# Fitting a helical minibinder to mouse interleukin-36 beta

This site on mouse interleukin-36 beta posed a problem of mixed chemistry. Nonpolar side chains lay among charged groups and exposed backbone, so a binder had to cover greasy surface while compensating polar atoms for the water they lost.

Target sequence: SSQSPRNYRVHDSQQMVWVLTGNTLTAVPASNNVKPVILSLIACRDTEFQDVKKGNLVFLGIKNRNLCFCCVEMEGKPTLQLKEVDIMNLYKERKAQKAFLFYHGIEGSTSVFQSVLYPGWFIATSSIERQTIILTHQRGKLVNTNFYIESEK

Starting binder, 68 residues: GRTRAELEEVNRLFDVALDLLGDVIGSRRLSPAERDEKAALVQQLIKVLSDPDGDLDEARRLIAAIRQ

Co-folded model of the target and the binder:
């Protein structure tokens, strides 16, 4: 009954942090005038989609915003959206909603987050889309799928 | 399956598992390999806790291994 998500500060190798404008996340340089979002993470207890090679099953949200990361198909393309929902309501459901699930993997000192619903698609910063936080199946020069996360205790 | 007492213990051990994953993810002391290994142990722990026939002594051994 004391379950709560863990909260993490997020940045990338270029020291960019995430900011929310409307319903869009973008990566911007950290500064005293920027209010970064804090990532909320809670492990999924439903093991239906567990895959030991891909990482822990997690739900992801934005601290204090009742917004969770969700993968949906838009115009034939897997797309990252923020949905208005309490992360704890997702966590408490008997059968986890696949669209809200991610594999949290470790690559060196970084984290990667792969969509469970769309295998091979990752949360990334896109330099092509003005540093928007997106879902992509490309891992390379124009996107960054690797993030440093640190506990916000 | 599980008795009422065992279900209460499972819920407590899930709380422990979530705290352990959070500590592993946020640790500055663990190497990348140690983080990967311990995160994998958390996956195993959650699987044992979720299985109605899962061995709670194994769950406790996994917790000890993660804390080491």
């Amino acid at each position: 009954s004391s379950q709560s998500p863990r909260n993490y500060r997020v940045h990338d190798s270029q020291q960019m942090v995430w900011v929310l404008t409307g319903n869009t996340l973008t990566a911007v340089p950290a500064s005293n005038n920027v209010k970064p979002v804090i990532l909320s993470l809670i492990a999924c207890r439903d093991t239906e989609f567990q895959d030991v090679k891909k990482g822990n099953l997690v739900f992801l949200g934005i601290k204090n915003r009742n917004l969770c990361f969700c993968c949906v198909e838009m115009e034939g393309k897997p797309t990252l959206q923020l949905k208005e929902v309490d992360i704890m309501n997702l966590y408490k459901e008997r059968k986890a909603q696949k669209a809200f699930l991610f594999y949290h993997g470790i690559e060196g000192s970084t984290s990667v987050f792969q969509s469970v619903l769309y295998p091979g698609w990752f949360i990334a910063t896109s330099s092509i889309e003005r540093q928007t936080i997106i879902l992509t199946h490309q891992r390379g020069k124009l996107v960054n799928t690797n993030f440093y996360i640190e506990s916000e205790k | 399956g599980r008795t009422r007492a065992e279900l209460e213990e499972v819920n407590r051990l899930f709380d422990v598992a979530l705290d352990l994953l959070g500590d592993v993810i946020g640790s500055r002391r663990l190497s990348p390999a140690e983080r990967d290994e311990k995160a994998a142990l958390v996956q195993q722990l959650i699987k044992v806790l979720s299985d109605p026939d899962g061995d709670l002594d194994e769950a406790r051994r996994l917790i000890a291994a993660i804390r080491q």

Every structure and outcome here was computed, and none was confirmed by experiment. Each step edited the best design so far.

## 1. L18Q

Binder L18, in helix 1, rested against target I42, A43 and Y91. The binder with L18Q was predicted to outbind the starting design by a wide margin, and the edit was kept. Q18 retained I42 and A43, reached R6 and hydrogen-bonded to the A43 backbone. Its amide probably satisfied a polar group that leucine could only cover.

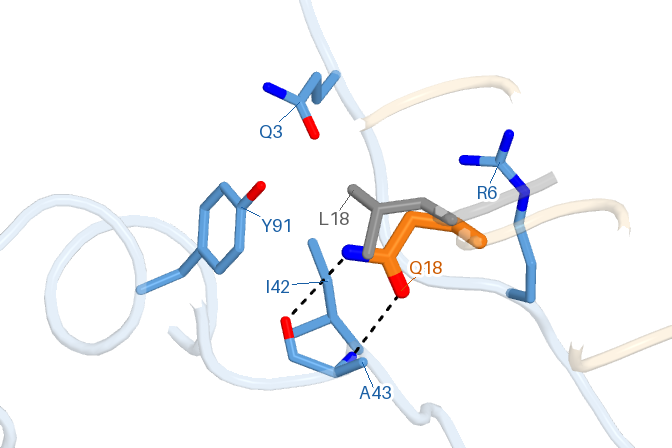
L18Q beside target R6, I42, A43 and Y91, with the old side chain gray, the new one orange and target residues blue. In every panel, a dashed line is a polar contact in that particular model; only those that persist from model to model count as bonds in the text.

## 2. N11S/D19W/K47L

In helix 1, N11 grazed target Q3 and R45, and D19 formed a salt bridge with target R6. K47, in helix 2, brushed target T47 and Q50. The modelled interface after these edits was less stable, and they were dropped. S11 bonded to the target S1 backbone, L47 met T47 and Q50, and W19 lay against R6. Losing the salt bridge may have outweighed these gains, though no edit was tested alone.

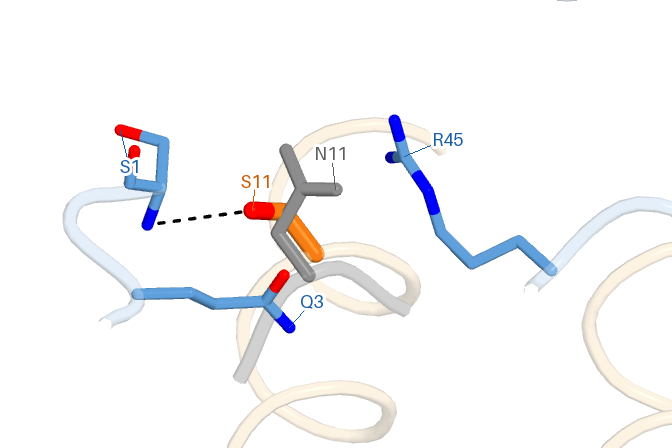
N11S beside target S1, Q3 and R45.

## 3. F14Y/G22A/V42N

In helix 1, F14 leaned on target R45, and G22 skimmed target Y8 and S151. V42, in helix 2, lightly touched target N56. The predicted result was a large regression, and the set was discarded. The binder could not be placed reliably, so contacts could not identify a cause.

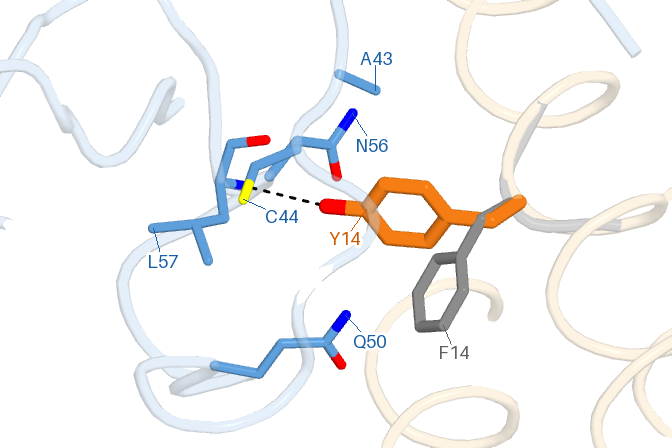
F14Y near target A43, C44, Q50 and N56, with the old binder laid onto the new pose.

## 4. D23W

D23, in helix 1, had no consistent target partner in the best design so far. D23W probably decreased predicted affinity and was not kept. W23 also lacked a steady partner, but the binder shifted: Q18 lost its packing against target I42 and A43, and L21 left target N56. The bulky ring may have disturbed the fit indirectly.

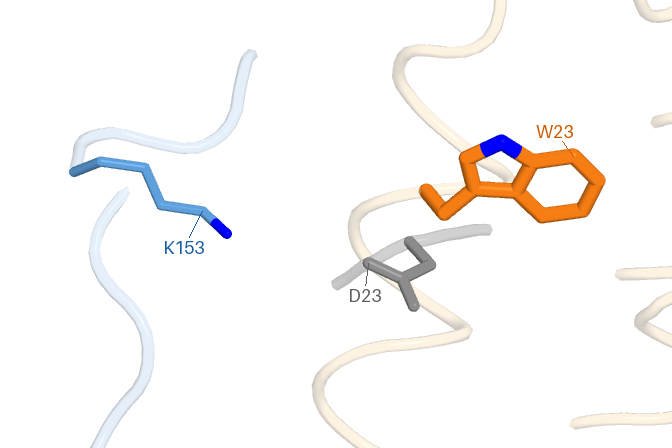
D23W shown with target K153.

## 5. Q43L

Q43, in helix 2, made backbone hydrogen bonds with target Q50 and N56. The binder with Q43L was predicted to fall far short of the best design so far and was set aside. No dependable pose emerged. Glutamine's amide may have helped seat the helix against this polar stretch.

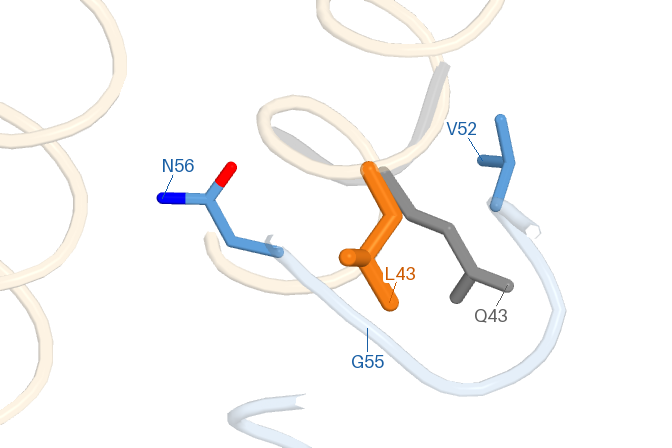
Q43L near target V52, G55 and N56, with the old binder laid onto the new pose.

## 6. R35H

R35, in helix 2, lay against target I106 and hydrogen-bonded to the S109 backbone. The modelled interface after R35H was about as stable as before, so arginine stayed. H35 kept I106 but lost the bond, a loss that new contacts elsewhere may have offset.

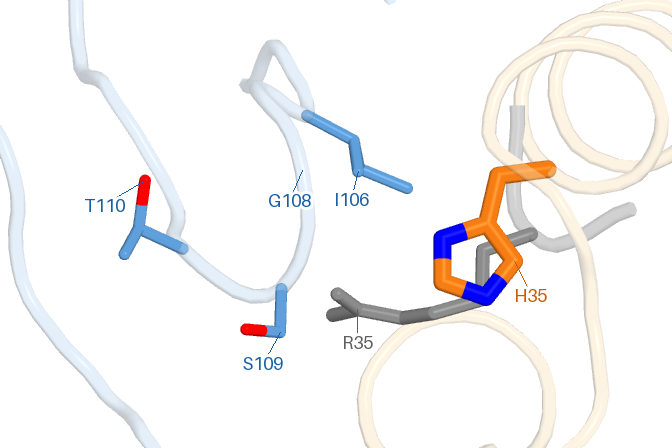
R35H beside target I106, G108, S109 and T110.

## 7. D23Y

This edit again replaced D23, which lacked a steady target contact. The prediction was a large regression, and aspartate remained. With no reliable pose, contacts offered no explanation. Both aromatic replacements added bulk and removed negative charge, and either change could have mattered.

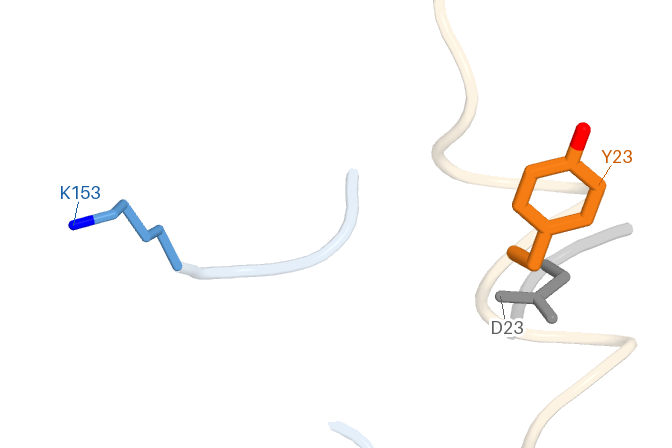
D23Y shown with target K153.

## 8. Q18N/V42T/K47R

Binder Q18 touched target R6, I42 and A43 and bonded to the A43 backbone. V42 grazed target N56, and K47 brushed target T47 and Q50. Together the edits slightly increased predicted affinity and were carried forward.

N18 preserved the backbone bond and added one to target Y91, R47 hydrogen-bonded to target Q50, and T42 still only grazed N56. Binder R28 gained a salt bridge to target E150, while D19 lost its own to R6. The added polar bonds may have helped, but the credit belonged to the whole set.

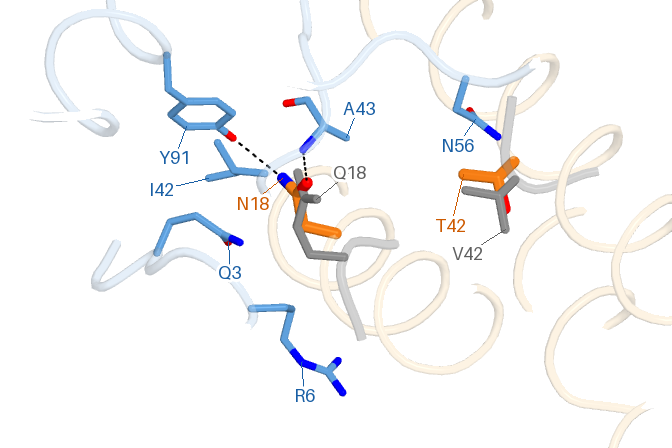
Q18N/V42T with target I42, A43, N56 and Y91.

## 9. D36R

D36, in helix 2, rested on target I106. The binder with D36R was predicted to roughly match the best design so far, and the edit was not adopted. R36 kept the contact and bonded to the I106 backbone. Tolerance of this reversal suggested that charge mattered little here.

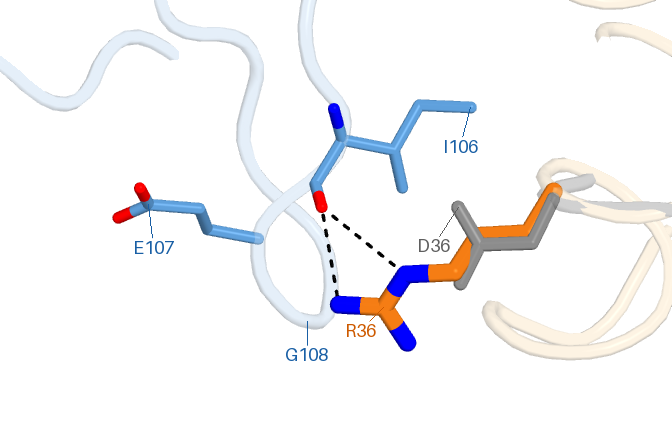
D36R beside target I106, E107 and G108.

## 10. S50Y

S50, in helix 2, made glancing contact with target R45 and T47. The computed interface after S50Y was about equally stable, and serine stayed. Y50 covered target R45, D46 and T47 and hydrogen-bonded to D46. Losses elsewhere, including binder R28's salt bridge, may have cancelled the gain.

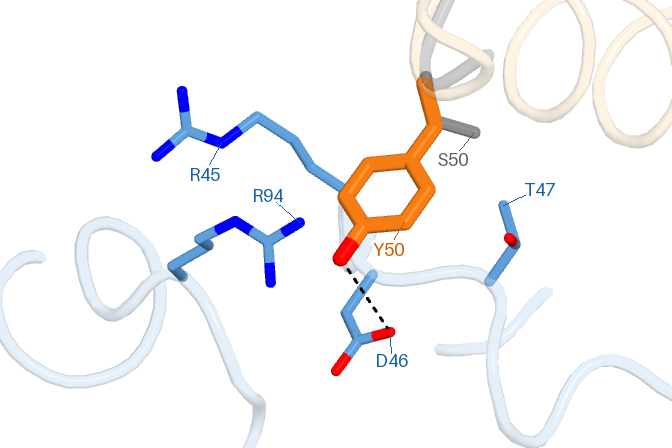
S50Y beside target R45, D46, T47 and R94.

## 11. D19E

Binder D19 shared a backbone hydrogen bond with target R6. D19E brought essentially no predicted change and was left out. E19 preserved both the bond and the negative charge, which probably made its extra length unimportant.

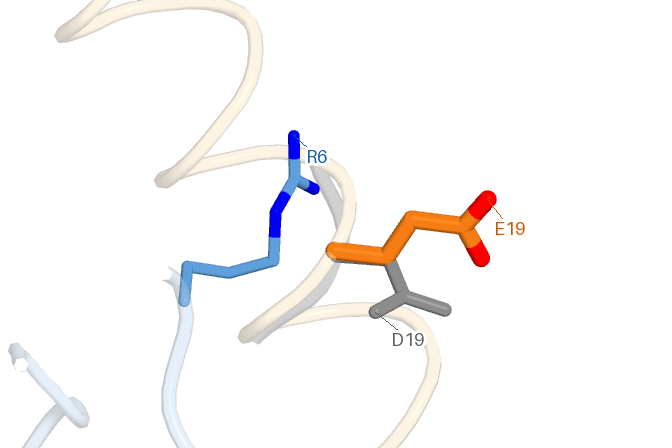
D19E beside target R6.

## 12. N18Q/L21Y/T42V

Binder N18 hydrogen-bonded to target A43 and Y91. L21, in helix 1, pressed against target N56, which T42 only skimmed. The edits left predicted affinity about the same and were not retained.

Q18 made both of asparagine's bonds, suggesting that either amide suited the position, and V42 still skimmed N56. Y21 reached target L41 and hydrogen-bonded to H104, but binder I25 lost L41, so the ring may have traded one contact for another.

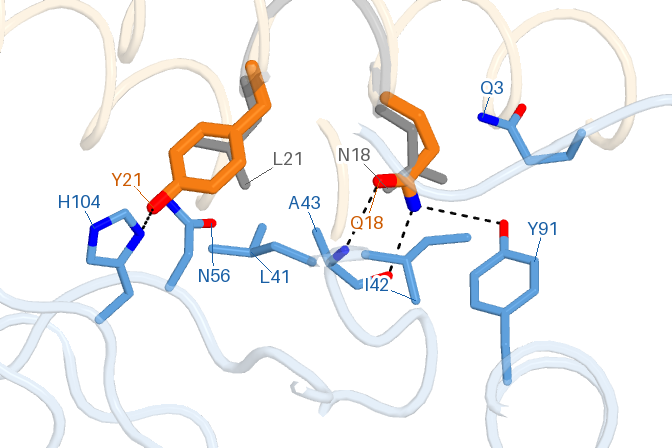
N18Q/L21Y with target L41, A43, N56, Y91 and H104.

## 13. D15T/P32Q/Q43F

D15, in helix 1, bonded to target S1 and touched Q3. In helix 2, P32 sat against target G108, and Q43 made hydrogen bonds involving backbone atoms with target Q50, D51 and G55. The edited binder was predicted to underperform the best design so far by a wide margin and was dropped. Its placement was uncertain. Losing Q43's amide was a plausible cause, given step 5, although the other edits could have contributed.

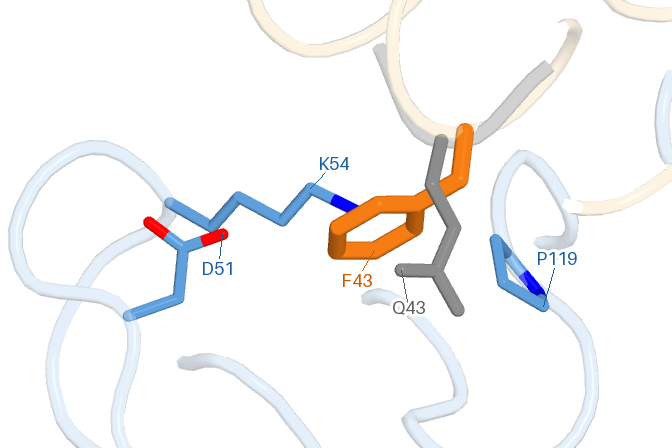
Q43F near target D51, K54 and P119, with the old binder laid onto the new pose.

## 14. G26V

G26, in helix 1, scarcely reached target Y8, I149, E150 and S151. The modelled interface after G26V was slightly more stable, and the edit was kept. V26 nestled against Y8, I149 and E150, probably filling space that glycine left open. Binder G22 and I25 lost their contacts with Y8, perhaps limiting the benefit.

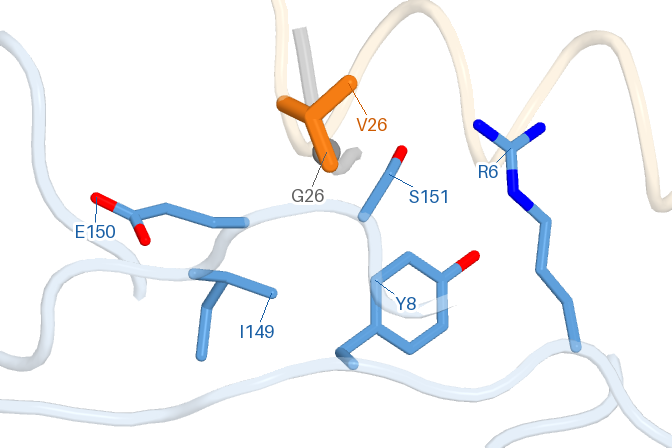
G26V beside target Y8, I149, E150 and S151.

## The overall best design

The best design carried L18N/G26V/V42T/K47R and was predicted to bind far better than the start, with a confidently modelled interface.

Final sequence: GRTRAELEEVNRLFDVANDLLGDVIVSRRLSPAERDEKAALTQQLIRVLSDPDGDLDEARRLIAAIRQ

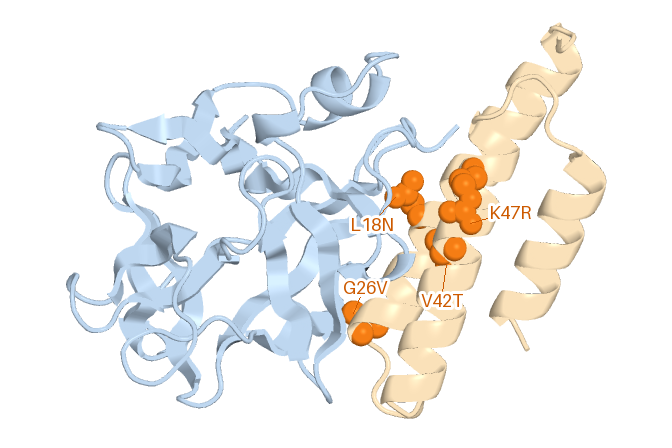
The final complex, with the target pale blue, the binder pale orange and side chains that differ from the start as orange spheres.

## What this target wants from a binder

The predictions favored amides at two binder positions: asparagine or glutamine at 18, bonding to the target A43 backbone, and glutamine at 43, facing the target stretch from Q50 to N56. They also favored modest nonpolar bulk at 26, where valine joined I25 in covering the target strands around Y8, L41, H104 and I149.

In supporting roles, binder F14 and I46 met target R45, L21 met N56, and R47 bonded to Q50. Acidic residues seemed to suit 19 and 23, near target R6, with which D23 formed a salt bridge in the starting and final models.

The predictions argued against hydrophobic replacements at 43 and aromatic rings at 23. Extra contacts at 36 and 50 brought no clear predicted gain, so a new bond was worth judging only alongside what changed across the rest of the interface.